# Shaping a minibinder against CbpM

A tryptophan, the only aromatic residue in the site, lay at one end of the surface we will look at on the chaperone modulatory protein CbpM from Enterobacterales. Facing it was a three-helix minibinder of 66 residues. Every structure and binding effect that follows was computed, and none was measured.

The target sequence: MANITVTFTITEFCLHTGVTEEELNEIVGLGVIEPYEDDNADWQFDDRAASVVQRALRLREELALDWPGIAVALTLLEENSRLREENRLLLQRLSRFISHP

The starting binder: MSREELFRRVAEAARELIRTSEHPERYRKLLAVAETAYGLYRAGDSSGRAFRKAAGRQLKFLERML

Co-folded model of the target and the binder:
Amino acid sequence: MANITVTFTITEFCLHTGVTEEELNEIVGLGVIEPYEDDNADWQFDDRAASVVQRALRLREELALDWPGIAVALTLLEENSRLREENRLLLQRLSRFISHP
Amino acid sequence: MSREELFRRVAEAARELIRTSEHPERYRKLLAVAETAYGLYRAGDSSGRAFRKAAGRQLKFLERML
């Protein structure tokens, strides 16, 4: 399946995710998501950006974090996920050596 | 560009907008996030890759606003 087949304008993205345009501007400015720019320099967003914002909204609801706190938390969560995957792959390689002495 | 230089540029742009923008609180928050992320990287608590990704997005945004 193509990974970017649907894009949202600012208005569509706000309706889809439930954030205000002011919140969207803050979320982009803090580096939580990165919009695409079309030929008119208008922002467009994809499904991955929507998923990140929906995750951010869950953190806000569950932990009462403000947007700056969410930005730092998501940065660390993404790093943790990457490191866990690297660790998994390294352990998988070690398992092959043990299985094939 | 080094991570130190990237941080300096983010901080310089954010501070300029704090002085000039009608909404300086937005840029104070941005600066606080950048400072926290850079501090985590310098302390060895996060990677330079994570810092570069987030700070690069911030700089692109700030340059659009300047």

That tryptophan was the target's W43, and the binder's F61 and R64 rested against it. Their helix, the third, also ran past the target's loop from G31 to E34, while the second helix covered a nonpolar patch including P68, V72 and L76. We will follow a ranked series of variants, each carrying one binder edit and each compared with the best design so far, which I will call the template.

## The helical face and the target's loop

We begin in the third helix with K53Y, which ranked worse than the template. The lysine had only grazed the target's E78. Tyrosine removed a positive charge near that acid and added a bulky ring, but the variant could not be placed on the target with confidence, so the cause remained uncertain. K53 stayed.

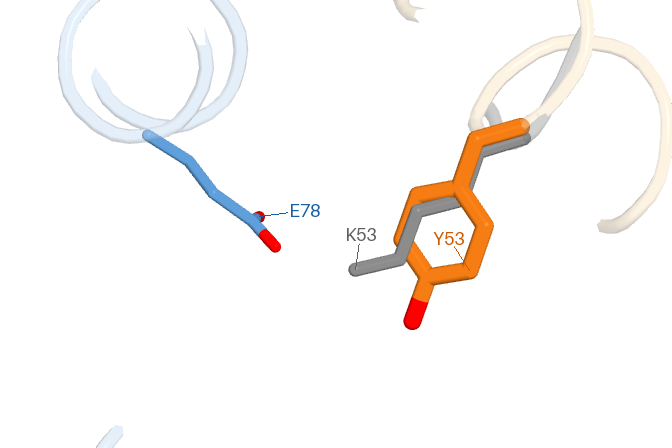
K53Y near the target's E78, with the old side chain in gray, the new one in orange and the target in blue. Each close-up shows one of several predicted models, with close polar atoms joined by dashes; some don't hold up in repeat predictions, and the text doesn't count them.

The next variant, L30I in the binder's second helix, ranked far better. Leucine had rested against the target's G29, and isoleucine kept that contact while also reaching the target's own L30. These side chains are the same size, but isoleucine branches closer to the backbone, which probably suited the shallow surface beside a glycine. This variant became the template.

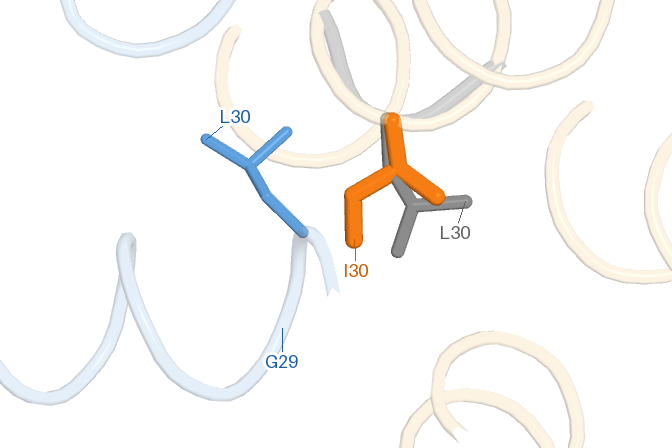
The binder's L30I edit beside the target's G29 and L30.

Back in the third helix, R57F ranked far worse. Arginine had lain along the target's loop, donating hydrogen bonds to the backbone of G31 and V32 and forming a salt bridge with E34. Phenylalanine touched V28, E34 and P35 but could make none of those polar bonds, a likely reason for the drop. The binder's K60 also lost its salt bridge to E34, and its V33 lost contact with the target's L30.

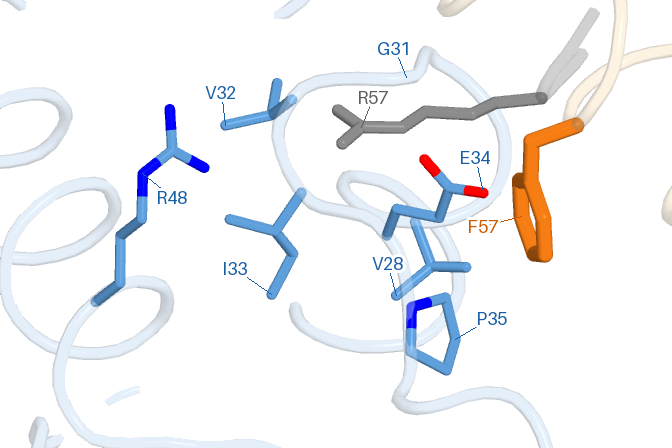
R57F among the target's V28, G31, V32, I33, E34 and P35.

With R57H at the same position, the ranking was far worse than the template's. Histidine stayed against the target's G31 and E34 and even hydrogen-bonded to E34, but the backbone bonds and the salt bridge were gone. Being polar was apparently insufficient without arginine's reach and charged tip.

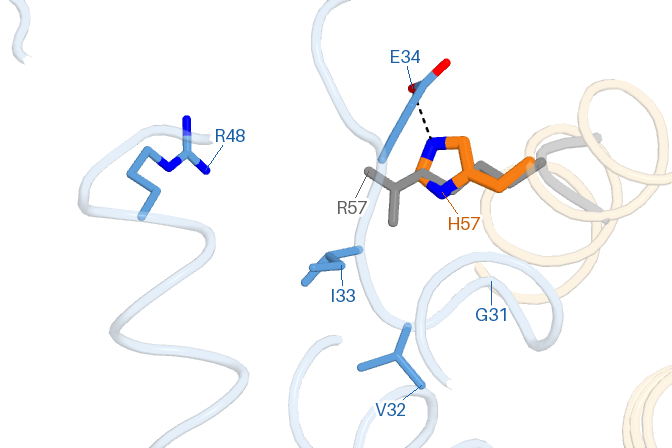
R57H beside the target's loop from G31 to E34.

In the second helix, K29T ranked far worse. Lysine had formed a salt bridge with the target's E26 and leaned on P68. Threonine is short, branched and less comfortable in a helix, any of which could have mattered. No reliable model of this complex emerged, however, so the loss could not be assigned to a particular contact. The template kept K29.

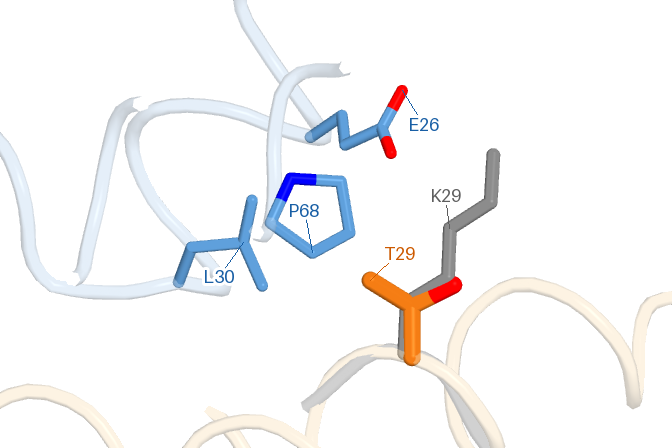
K29T, laid onto the earlier design's pose, with the target's E26, L30 and P68.

## Around the binder's loop and out to the first helix

The edit S46M, in the loop between the second and third helices, ranked better. Serine had scarcely reached the target's L76, whereas methionine settled against both T75 and L76. A long, flexible, nonpolar side chain plausibly covered this stretch of helix more fully. There was a trade, since the binder's T36 left the target's V72 and its L40 left L76, but M46 was carried forward.

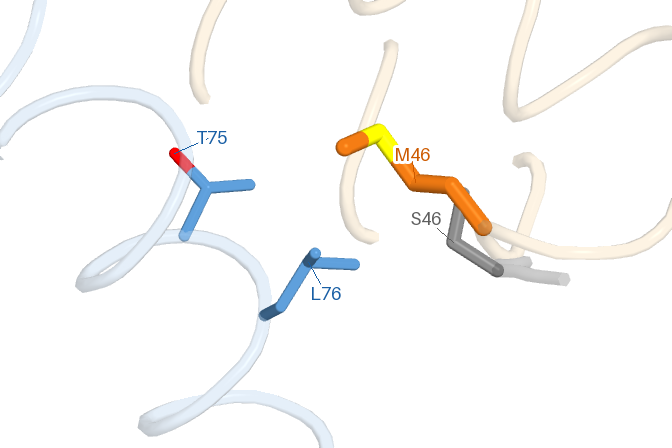
S46M next to the target's T75 and L76.

Early in the third helix, R49Y was expected to hurt binding. Arginine had touched the target's R82, putting like charges close together. Tyrosine kept the contact without the repulsion, and the binder's T36 regained the target's V72. Those changes looked favorable, so the contacts did not explain the result, and R49 remained.

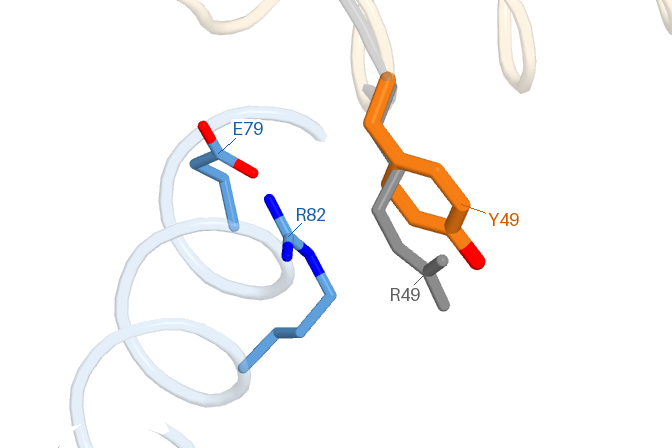
R49Y with the target's E79 and R82.

Over in the first helix, R3L left the ranking about the same. Neither arginine nor leucine made a lasting contact with the target, which fitted the lack of response to so different a side chain. The edit was not kept.

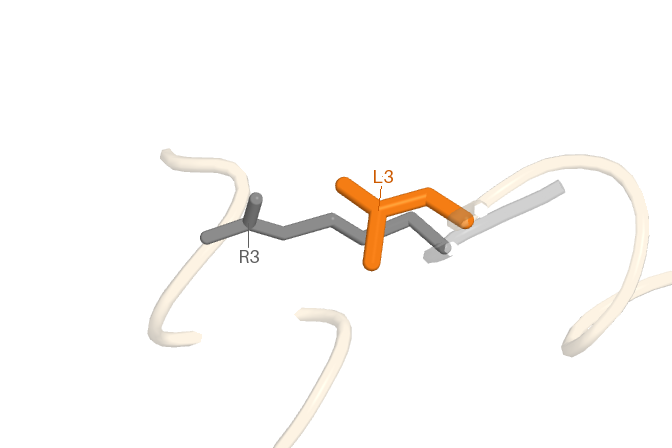
R3L, with no target residue close enough to be drawn.

## Along the third helix and its neighboring loop

Reversing a charge with R57E gave a variant that ranked far worse. Glutamate still touched the target's E34, but now placed a negative charge where arginine had made a salt bridge. Nor could it donate hydrogen bonds to the backbone of G31 and V32. Repulsion probably compounded the lost bonds, and renewed contact between the binder's T36 and the target's V72 did not compensate.

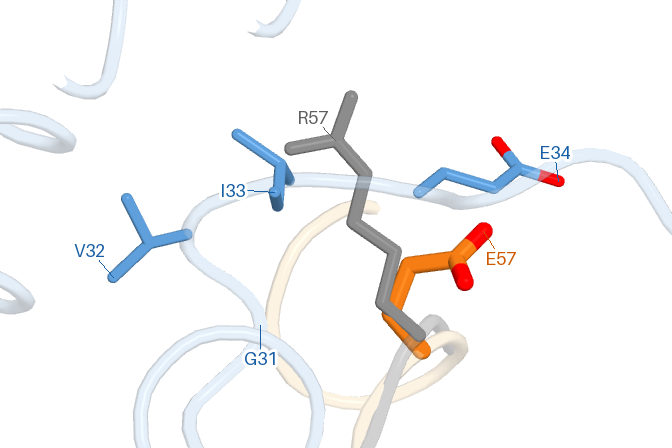
R57E facing the target's G31, V32, I33 and E34.

The variant carrying D45E, in the binder's loop, ranked about level with the template. Aspartate had only brushed the target's L76, and glutamate did likewise. The longer side chain kept the charge and found no new partner, and D45 stayed.

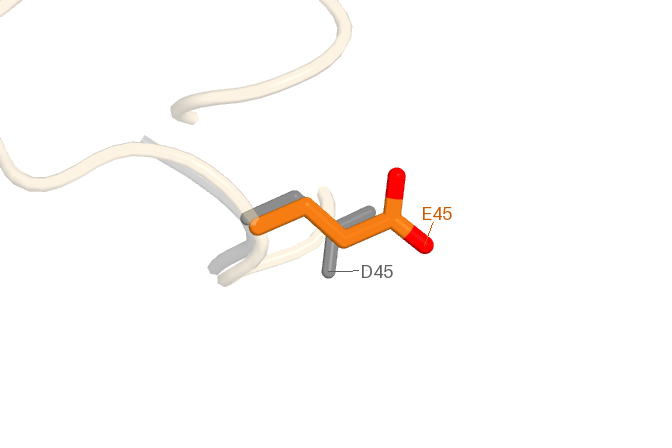
D45E, with no target residue near enough to appear.

For Q58W in the third helix, the ranking was far worse. Like glutamine, tryptophan lay against the target's L30 and hydrogen-bonded to its backbone. The difference appeared next door, where the binder's R57 lost its bond to the backbone of the target's V32 and its contact with I33. I would infer that the large ring disturbed the arginine, which is a reason to inspect an edit's neighbors too.

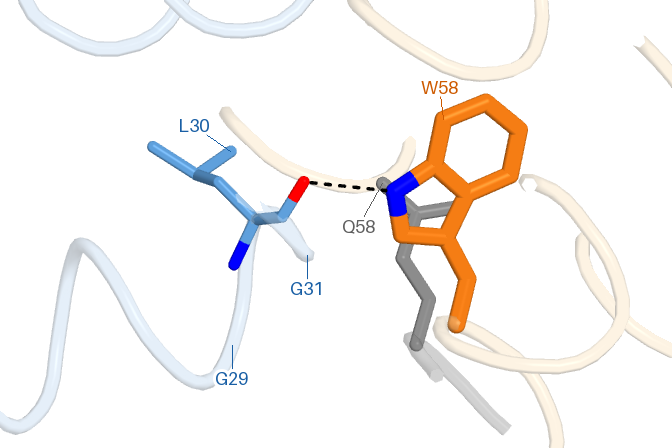
Q58W against the target's G29, L30 and G31.

Then came R57K, which ranked worse. Lysine retained the positive charge and still touched the target's G31 and E34, but it lost the backbone bonds, the salt bridge and the contact with I33. Farther along, the binder's R64 lost its bonds to the target's E37 and A41, although K29 gained packing against the target's E26. Charge alone seemed unable to replace arginine's flat guanidinium group, which can donate hydrogen bonds in several directions.

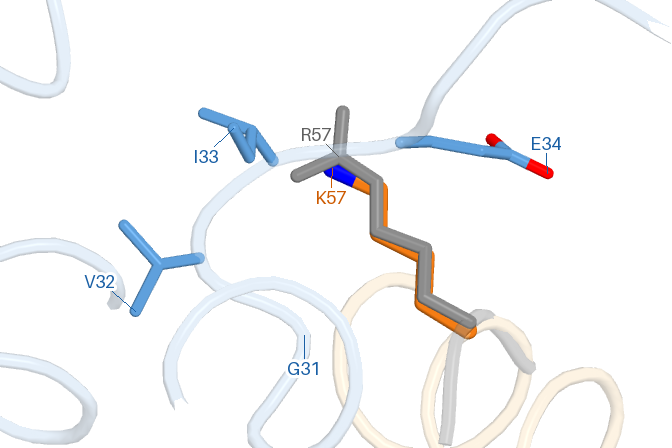
R57K alongside the target's loop from G31 to E34.

One helical turn earlier, A54L was expected to help binding. Alanine had been almost out of reach of the target's G31 and T75, while leucine sat against G31. Because glycine has no side chain, it leaves room for a partner to approach the backbone, and leucine probably filled that room. The binder's V33 lost contact with the target's A71, but this variant became the template.

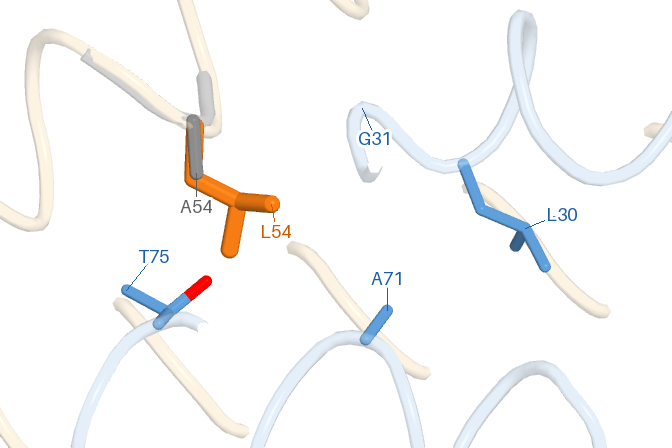
A54L amid the target's L30, G31, A71 and T75.

## The second helix and the charged edges

In the second helix, R42K made no appreciable difference to the ranking. Both side chains were positive and neither engaged the target consistently, so there was little at the interface to change. The template kept R42.

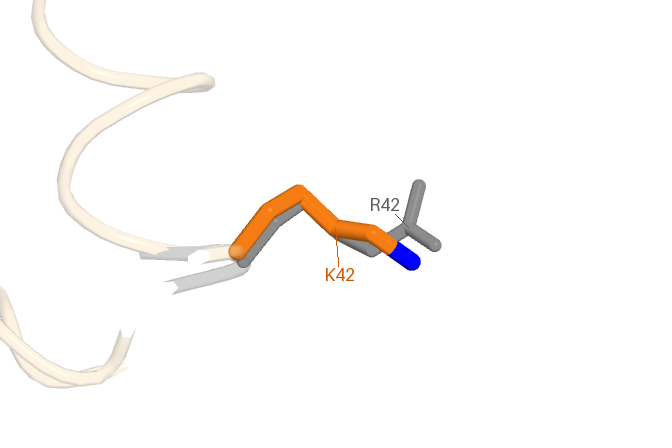
R42K, with no target residue within drawing range.

Shortening a side chain in that helix with I30V also ranked about the same. Valine held on to the target's L30 but gave up G29. Since the original leucine had touched only G29, the comparison suggested that branching near the backbone, and the accompanying contact with the target's L30, mattered more than size. Isoleucine stayed.

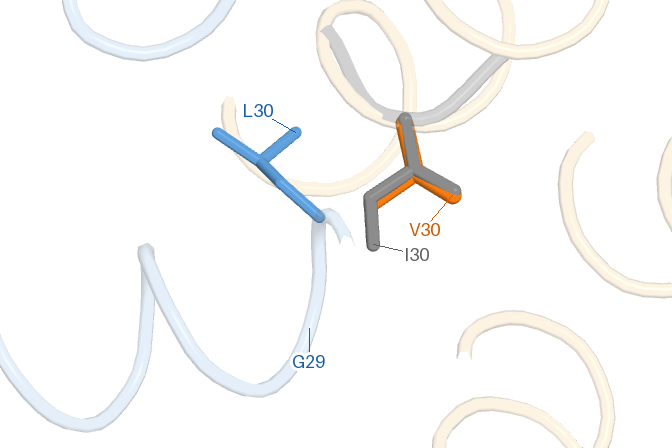
The binder's I30V edit beside the target's G29 and L30.

In the binder's loop, S47K was expected to leave binding about unchanged. Serine had hydrogen-bonded to the target's E79. Lysine lost that bond but still touched E79 and extended to L83, while the binder's R49 gained contact with E79 and a salt bridge to the target's E86. Gains and losses may have cancelled, and S47 was retained.

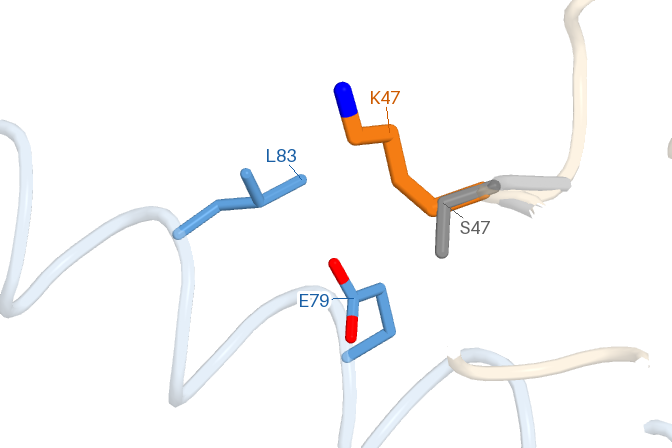
S47K near the target's E79 and L83.

The charge reversal K29E, in the second helix, ranked on a par with the template. A salt bridge to the target's E26 gave way to neighboring negative charges, while contact with P68 survived and the binder's R26 came to rest against E26. The salt bridge therefore seemed dispensable, and its loss alone was an unlikely explanation for the threonine result. The edit was not carried forward.

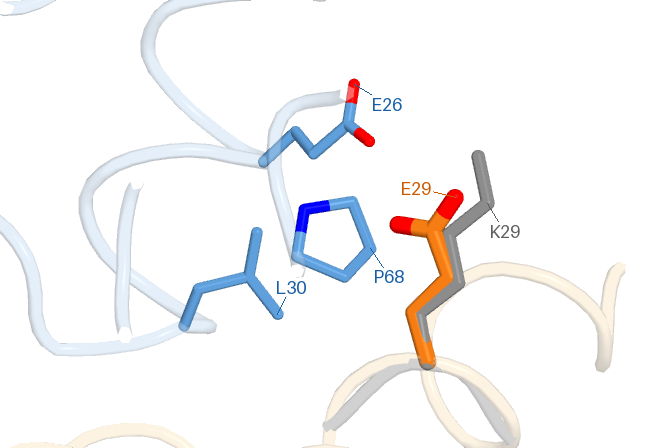
K29E with the target's E26, L30 and P68.

With K53R in the third helix, the ranking was essentially unchanged. In this template lysine formed a salt bridge with the target's E78, and arginine formed it as well. Either positive side chain appeared to serve, and lysine stayed.

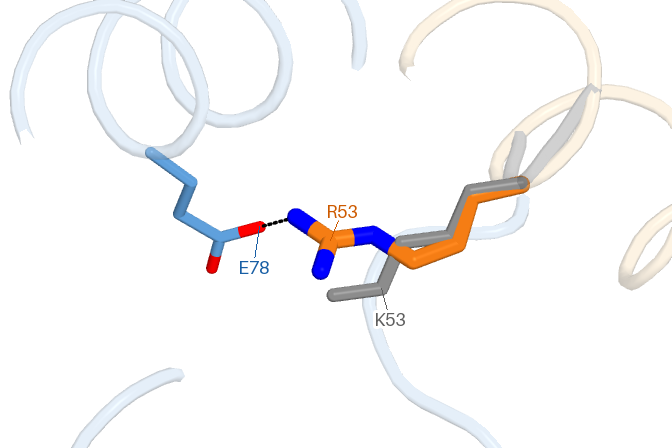
K53R opposite the target's E78.

## The whole interface

The best design overall combined L30I, S46M and A54L. It ranked far better than the start, and its interface was predicted with confidence.

Its sequence: MSREELFRRVAEAARELIRTSEHPERYRKILAVAETAYGLYRAGDMSGRAFRKLAGRQLKFLERML

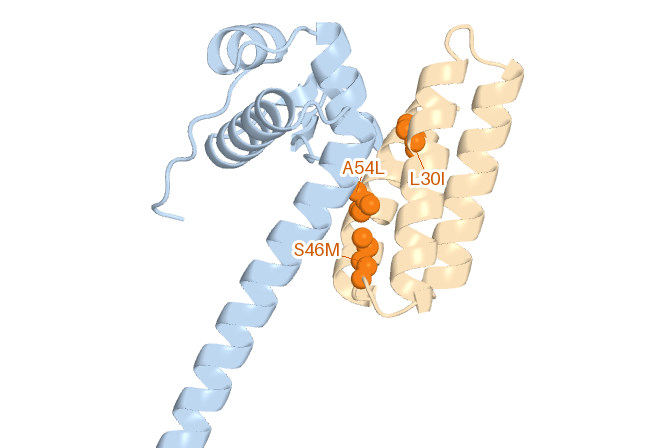
The final complex, with the target in pale blue, the binder in pale orange and the side chains that differ from the start as orange spheres.

So what did CbpM want from a binder? The predictions most clearly favored arginine at binder position 57, bonded to the backbone of the target's G31 and V32 and paired with E34, with glutamine beside it at 58. The binder's K60, F61 and R64 continued the modelled interface toward the target's W43, although those positions were never varied.

Around that polar center, the predictions favored nonpolar side chains of suitable shape: isoleucine or valine at binder position 30 against the target's L30, methionine at 46 against T75 and L76, and leucine at 54 against G31. At the binder's edges, they accepted lysine or glutamate at 29, both long enough to reach the target's P68, and either lysine or arginine at 53.

They argued against replacing the binder's R57, even with lysine, and against tryptophan at 58, threonine at 29 and tyrosine at 49 or 53. The favored approach was to preserve the hydrogen bonds to the target's loop and improve the nonpolar fit along the rest of the site.